A lone proline, set in a loop beside an otherwise helical surface, marked one edge of the site on a bacterial enamine/imine deaminase addressed by a 68-residue minibinder. Every structure and binding outcome here came from prediction, not measurement.

Target sequence: MSKKQAFGASHVPLSPAVRAGDTVYISGQVPMGADGKIVDGGIEVQTAQVLENIKAALALAGASMEDVVKTTIWLEDARDFGRMNAIYATYFPKDPPARTTVESRLMIDIKIEIEAIAYAPQK

Starting binder: GLSEEEYERRYEEYWALAREYTDDEDKAERLALVMYYAFADDDEDFLEDIFARASEFAATGNIIDLVQ

Folding the sequences together gives this model.
């Protein structure tokens, strides 16, 4: 009987990545840079940083961006939708995942948060 | 707005333009996509910024170089 596997560490009660069989769940990623701080800049910079963080979290569980089947995007300001899409598209150039995008207040002072679910069968 | 065929033609133009900055197909695809979506969103200021920074992106491959 398979058990879930958690990957990565966090100061809050969450795992950056959890694998349950062939499915990988990525916790909502925020635009935190390598120095542990939220990156300066607009929606373009923050979208790129969040998607790089998703890529890194997927890699912990042995998955890649091509394995992502669903994303959920929270935007602080709906007016950022167009520029967010332009950056987002470069991370999913072919057969992009199913997606939900909503405008919402976020738990910290950021413009965007994204969670992902991947289907990545292990060999 | 533009027809579906005109959007496809415009993407191909951006693809050709992106290949003038780099012969790396992955970089060219990313550059063409950000140009295309800025155009499709009618965001002239963003498109101008992308062109101003396209050479830096081509050299590094870092998408943030296009926007900062």
């Amino acid at each position: 009987m398979s058990k879930k596997q958690a990957f990565g560490a966090s100061h809050v009660p969450l795992s950056p990545a959890v694998r349950a069989g062939d499915t990988v769940y990525i916790s909502g990623q925020v635009p935190m840079g390598a120095d542990g701080k939220i990156v300066d800049g607009g929606i373009e910079v923050q979208t790129a940083q969040v998607l790089e963080n998703i890529k890194a979290a997927l890699a912990l569980a042995g998955a890649s961006m091509e394995d992502v089947v669903k994303t959920t995007i929270w935007l602080e300001d709906a007016r950022d939708f167009g520029r967010m899409n332009a950056i987002y598209a470069t991370y999913f150039p072919k057969d992009p995942p199913a997606r939900t995008t909503v405008e919402s207040r976020l738990m910290i002072d950021i413009k965007i948060e994204i969670e992902a679910i991947a289907y990545a069968p292990q060999k | 707005g533009l027809s579906e065929e005109e959007y496809e033609r415009r993407y191909e133009e951006y693809w050709a333009l992106a290949r003038e900055y780099t012969d790396d197909e992955d970089k060219a695809e990313r550059l063409a996509l950000v140009m295309y979506y800025a155009f499709a969103d009618d965001d002239e200021d963003f498109l101008e910024d992308i062109f101003a920074r396209a050479s830096e992106f081509a050299a590094t491959g870092n998408i943030i170089d296009l926007v900062q």

Along the binder's second helix, Glu29 and Leu33 met target Pro93, Arg30 hydrogen-bonded to target Thr90, and Val34 and Tyr37 covered target Ala86. Binder Asp43 and Phe46 engaged target Arg83, while the fourth helix supplied Ile63, Ile64 and Val67.

Predicted affinity after the first step, Phe51→Arg + Ile64→Phe + Val67→Ile, stood above that of the starting binder. Ile64 had touched only target Ala48, whereas the phenylalanine ring also spread over Val45, Gln49 and Glu52. Ile67 kept valine's contacts with target Glu44 and Val45 and, one carbon larger, reached Ile87. Position 51 made no lasting contact, and binder Ile63 drew away from target Thr90 and Tyr91. Broader nonpolar packing probably helped, although no replacement was tested alone. All three were carried forward in the current lead.

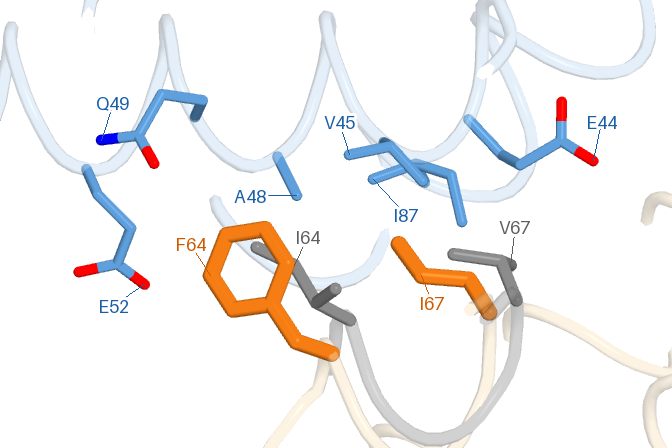
Val67→Ile and Ile64→Phe, with old side chains in gray, new ones in orange, and target Glu44, Val45, Ala48, Gln49, Glu52 and Ile87 in blue. Dashes in these pictures mark polar contacts in a single prediction; a bond that most other predictions lack is treated as absent in the text.

In the Arg9→Glu variant, the modelled interaction was preserved. Neither side chain at this first-helix position engaged the target, which may explain why reversing the charge mattered so little. Arg9 stayed.

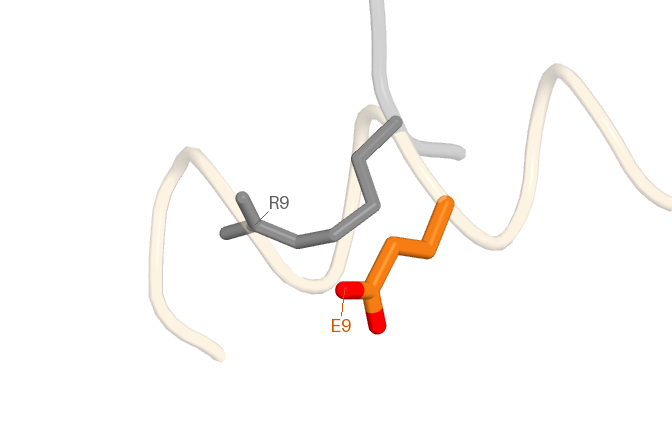
Arg9→Glu, with no target residue near enough to draw.

Phe46→Trp + Ile63→Val was flagged with a steep fall in predicted affinity. Phe46, in the third helix, had rested against target Glu44 and Arg83, while Ile63 only grazed target Ala48 and Tyr91. The variant could not be placed reliably, so its contacts offered no explanation, and both replacements were dropped.

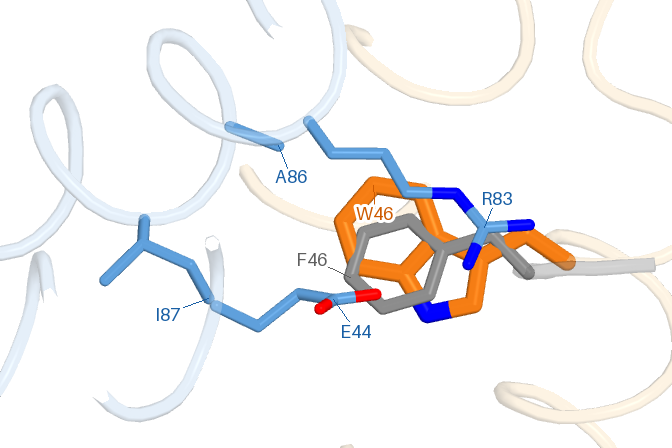
Phe46→Trp beside target Glu44, Arg83, Ala86 and Ile87.

For Phe46→Trp alone, the prediction was weaker binding. The larger indole retained target Glu44 and Arg83 and added Ala86 and Ile87, while binder Val34 lost touch with target Ala86. Reaching more residues did not amount to a better fit, perhaps because the ring crowded the helices. The milder loss suggested that Ile63→Val had added to the previous one. Phe46 remained.

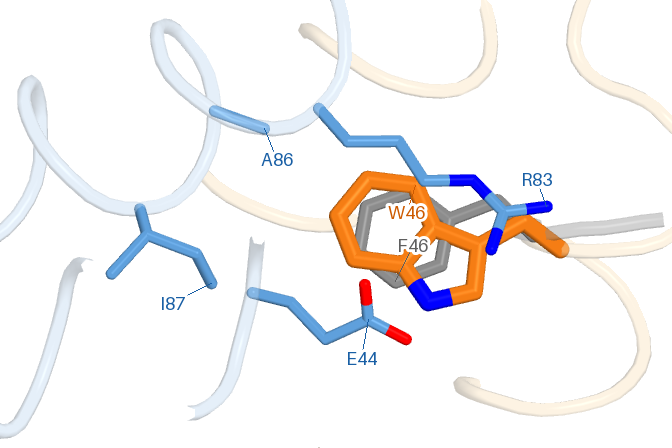
The single replacement Phe46→Trp among target Glu44, Arg83, Ala86 and Ile87.

Introduced at the end of the second helix, Asp41→Asn improved the computed affinity. Aspartate had simply lain against target Gly82; asparagine kept that contact and hydrogen-bonded to the glycine backbone. The two side chains are nearly the same size, but an amide can donate a hydrogen bond and a carboxylate cannot, a plausible source of the gain. Asn41 joined the current lead.

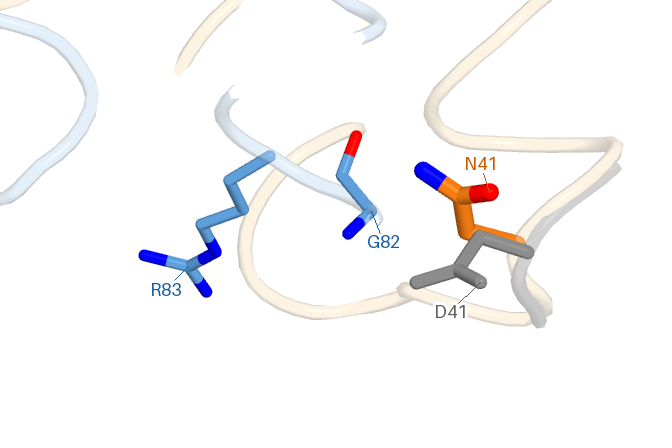
Asp41→Asn next to target Gly82 and Arg83.

Expected affinity after Arg30→Thr + Val34→Trp + Asn41→Gln stood far below that of the current lead. Arg30 and Asn41 had hydrogen-bonded to target Thr90 and Gly82, respectively, and Val34 had sat against target Ala86. No dependable arrangement emerged for the variant. Tryptophan may have been too bulky, or glutamine too long, but the effects could not be separated, and the set was discarded.

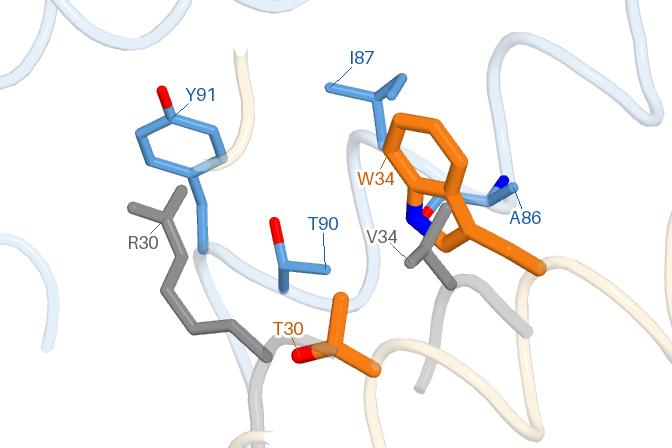
Val34→Trp and Arg30→Thr opposite target Ala86, Ile87, Thr90 and Tyr91.

With Asp45→Glu, the predicted interaction held steady. Both acids only brushed target Arg83 from the third helix, so the extra methylene apparently bought no useful pairing. The current lead was unchanged.

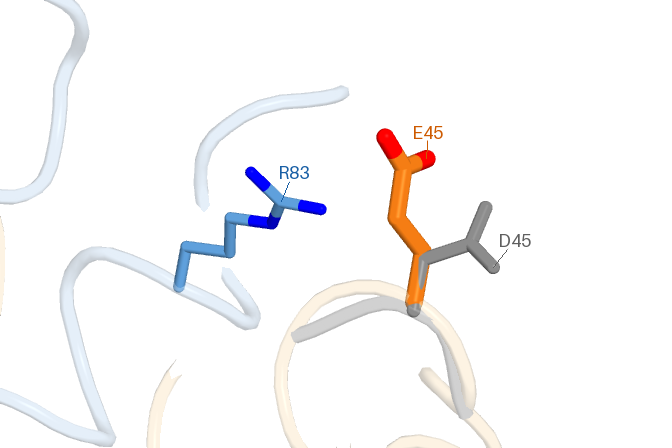
Asp45→Glu near target Arg83.

Leu33→Tyr + Tyr37→Thr registered a large drop in computed affinity. Leu33 had covered target Thr90 and Pro93, and Tyr37, a helical turn away, target Ala86 and Ala89. The variant's position was uncertain. Enlarging one side chain while shrinking its neighbor may have spoiled the match to these small target residues, and neither replacement was kept.

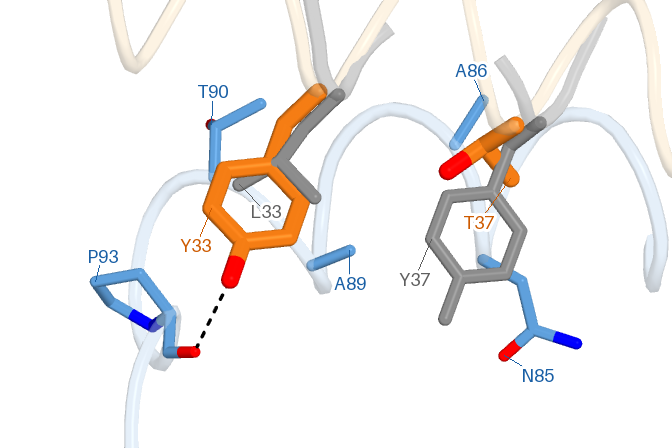
Leu33→Tyr and Tyr37→Thr facing target Asn85, Ala86, Ala89, Thr90 and Pro93.

The forecast for Asp43→Phe + Phe64→Tyr + Gln68→Phe was much poorer binding. Loop residue Asp43 had formed a salt bridge with target Arg83, Phe64 had lain across target Val45, Ala48 and Gln49, and terminal Gln68 had touched that same valine. Phenylalanine cannot supply a salt bridge, but without a trustworthy model of the complex, the loss could not be assigned to one replacement. All were set aside.

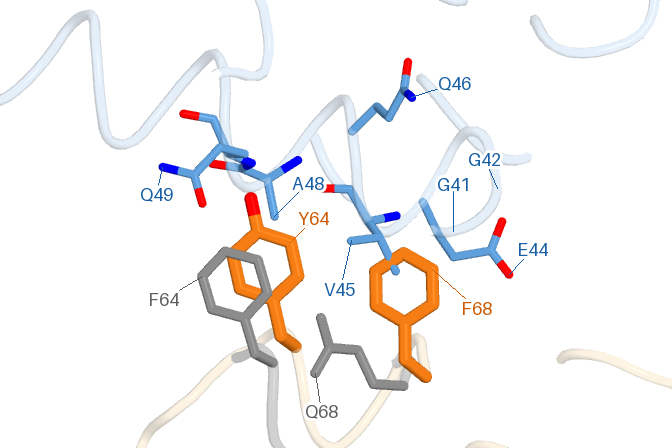
Phe64→Tyr and Gln68→Phe, overlaid on the earlier pose, near target Glu44, Val45, Ala48 and Gln49.

Placed in the second helix, Val34→His severely compromised the predicted affinity. Valine had fitted against target Ala86, whereas the histidine variant found no convincing placement. A larger, more polar ring probably suited this spot poorly, in keeping with the earlier suspicion about tryptophan. Val34 was retained.

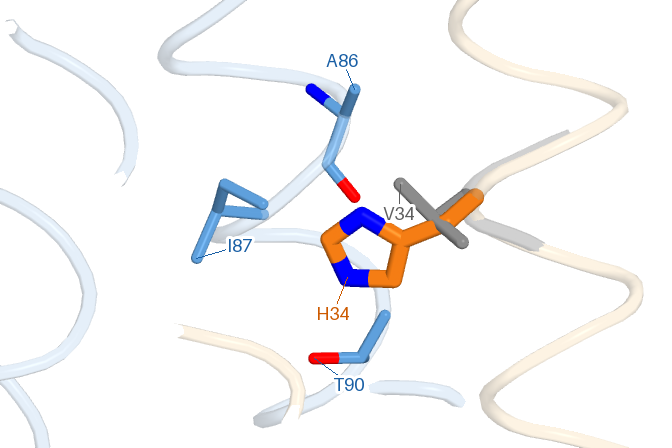
Val34→His, superimposed on the earlier pose, with target Ala86, Ile87 and Thr90.

Modelled affinity after Arg30→Leu + Val34→Trp + Phe64→Asn lay far beneath that of the current lead. The step removed the group that hydrogen-bonded to target Thr90 and the ring covering target Val45, Ala48 and Gln49, and it again put bulk opposite target Ala86. New contacts could not be established. Any of these replacements might have been costly, and none was adopted.

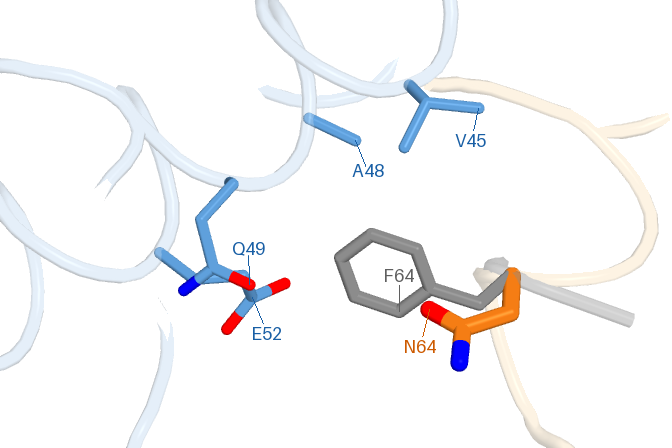
Phe64→Asn, laid onto the earlier pose, beside target Val45, Ala48, Gln49 and Glu52.

In the Lys27→Arg + Arg30→Thr variant, the computed interaction was strengthened. Position 27, early in the second helix, made no steady contact in either form. Thr30 still leaned on target Thr90 but lacked arginine's hydrogen bond, and binder Val34 lost its contact with target Ala86. The contacts therefore did not explain the gain, though they showed that this hydrogen bond was dispensable. Both replacements entered the current lead, making Thr30 a less likely cause of the earlier loss in which it had taken part.

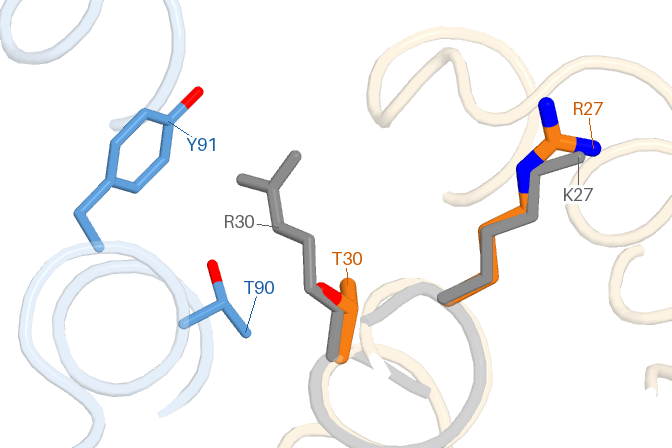
Arg30→Thr and Lys27→Arg with target Thr90 and Tyr91.

Ile67→His was marked by a sharp decline in predicted affinity. Isoleucine had nestled among target Glu44, Val45 and Ile87, bridging two helices; with histidine, no reliable complex was obtained. A flat, polar ring was presumably a poor partner for the aliphatic side chains there. Ile67 stayed.

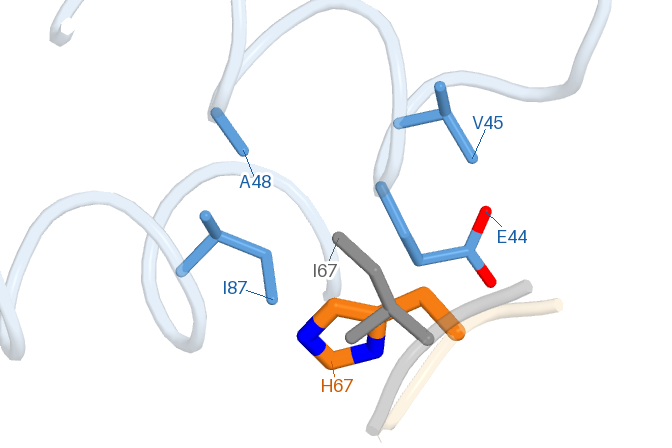
Ile67→His amid target Glu44, Val45, Ala48 and Ile87.

For Leu17→Glu + Asp42→Gly + Ser55→Pro, the expectation was essentially unchanged binding. These positions, in the first helix, a loop and the third helix, had no persistent target contact before or after. Proline often disrupts helices, so this tolerance was no assurance of folding stability. The replacements were not retained.

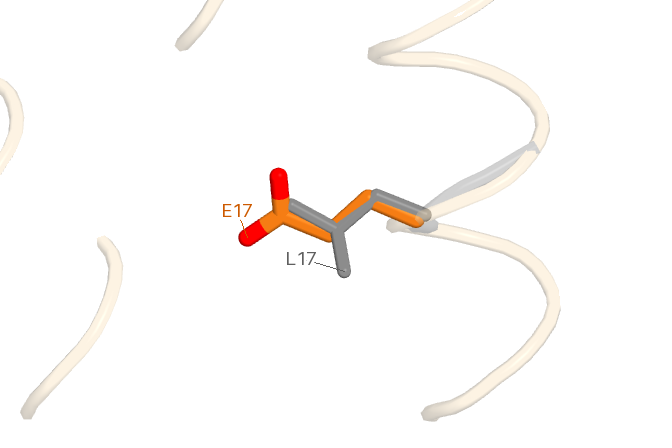
Leu17→Glu, with no target residue within drawing range.

Introduced together, Tyr7→Gln + Leu33→Ile + Ser55→Pro raised the predicted affinity. Ile33 kept leucine's contacts with target Thr90 and Pro93 and added Ala89, while binder Tyr37 gained target Asn85. Positions 7 and 55 remained out of contact. Isoleucine branches closer to the backbone and may have fitted this surface more snugly, although its contribution was not isolated. All three passed into the current lead.

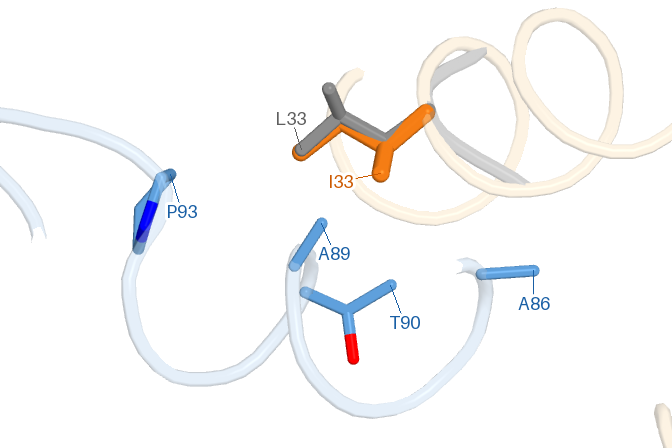
Leu33→Ile against target Ala86, Ala89, Thr90 and Pro93.

Computed affinity after Ile67→Asn stood far below that of the current lead. Where isoleucine had met target Glu44, Val45 and Ile87, asparagine held no stable contact. Together with the histidine result, this pointed to a need for nonpolar packing here, and isoleucine was kept.

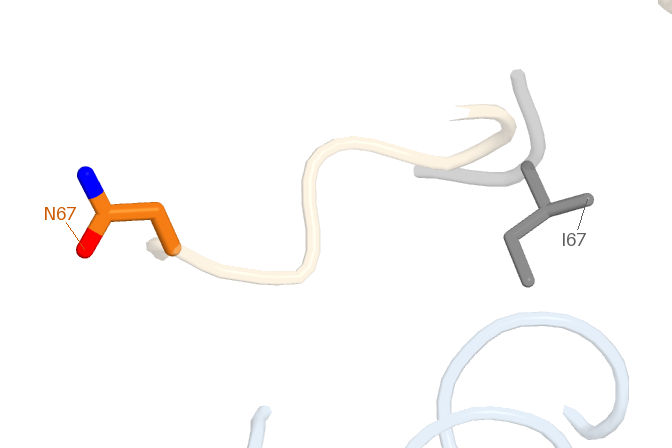
Ile67→Asn, with the old binder laid onto the new pose and no target residue close enough to show.

In the Phe39→Trp variant, the expected interaction was maintained. Although position 39 belonged to the second helix, neither ring engaged the target, so the added bulk seemingly had nothing to act on. Phe39 remained.

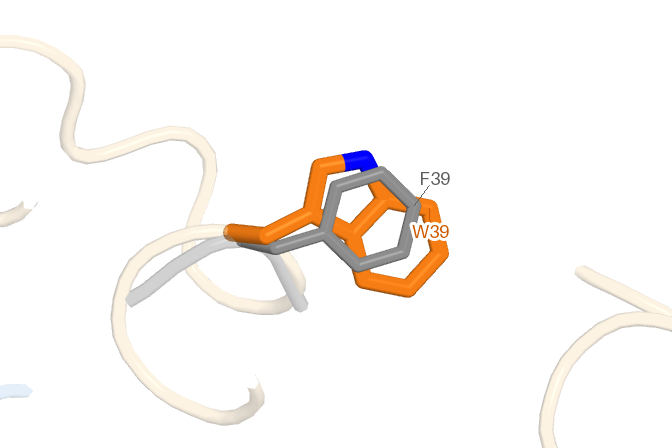
Phe39→Trp, with no target residue close enough to appear.

Ser3→Thr + Asp45→Glu registered as level in predicted affinity. Position 3, near the binder's amino terminus, stayed out of contact, and Glu45, like aspartate, again only skimmed target Arg83. Neither was carried forward.

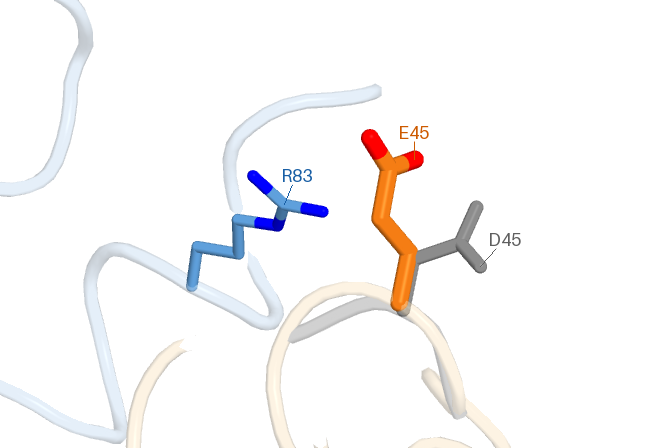
Asp45→Glu alongside target Arg83.

The prediction for Ile67→Glu + Gln68→Arg was far weaker binding. Both original residues had touched target Val45, with Ile67 also meeting target Glu44 and Ile87, and the variant could not be positioned with confidence. A carboxylate beside nonpolar residues and another acid was probably unfavorable, though arginine may have contributed. The pair was rejected.

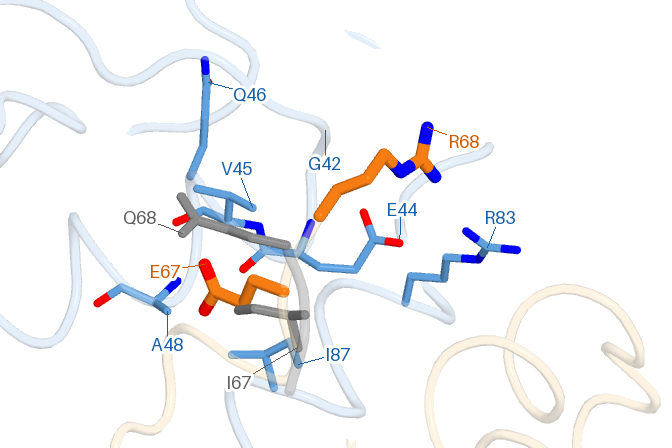
Ile67→Glu and Gln68→Arg, overlaid on the earlier pose, near target Glu44, Val45, Arg83 and Ile87.

The best design overall was the one completed by Tyr7→Gln + Leu33→Ile + Ser55→Pro, which also carried Arg27, Thr30, Asn41, Arg51, Phe64 and Ile67. Its interface was modelled with confidence, and its predicted binding far surpassed that of the starting binder.

Final binder: GLSEEEQERRYEEYWALAREYTDDEDRAETLAIVMYYAFANDDEDFLEDIRARAPEFAATGNIFDLIQ

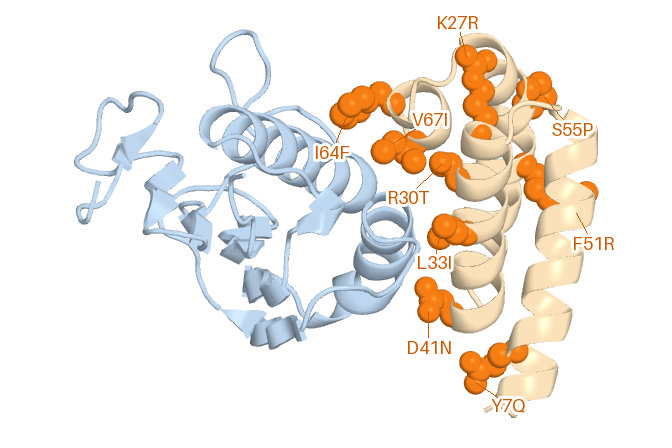
The whole final complex, with the target in pale blue, the binder in pale orange, and side chains differing from the start as orange spheres.

The predictions favored a binder with two areas of close packing and a pair of polar anchors. In one area, aromatic Phe64 covered target Val45, Ala48 and Gln49, while aliphatic Ile67 fitted among target Glu44, Val45 and Ile87. In the other, compact, branched Thr30 and Ile33 met target Thr90, Ile33 and Glu29 touched target Pro93, and the ring of Tyr37 spanned target Asn85, Ala86 and Ala89. The anchors were the short amide of Asn41, bonded to the backbone of target Gly82, and the acid of Asp43, paired with target Arg83, against which binder Phe46 also rested.

Single replacements argued for asparagine over aspartate at binder position 41, and against polar residues at 67, histidine at 34 and tryptophan at 46. The preferences at 30, 33, 37, 43 and 64 were less certain, because those positions changed only in combination. Steps confined to positions outside the interface or at its fringe left predicted binding about where it had been.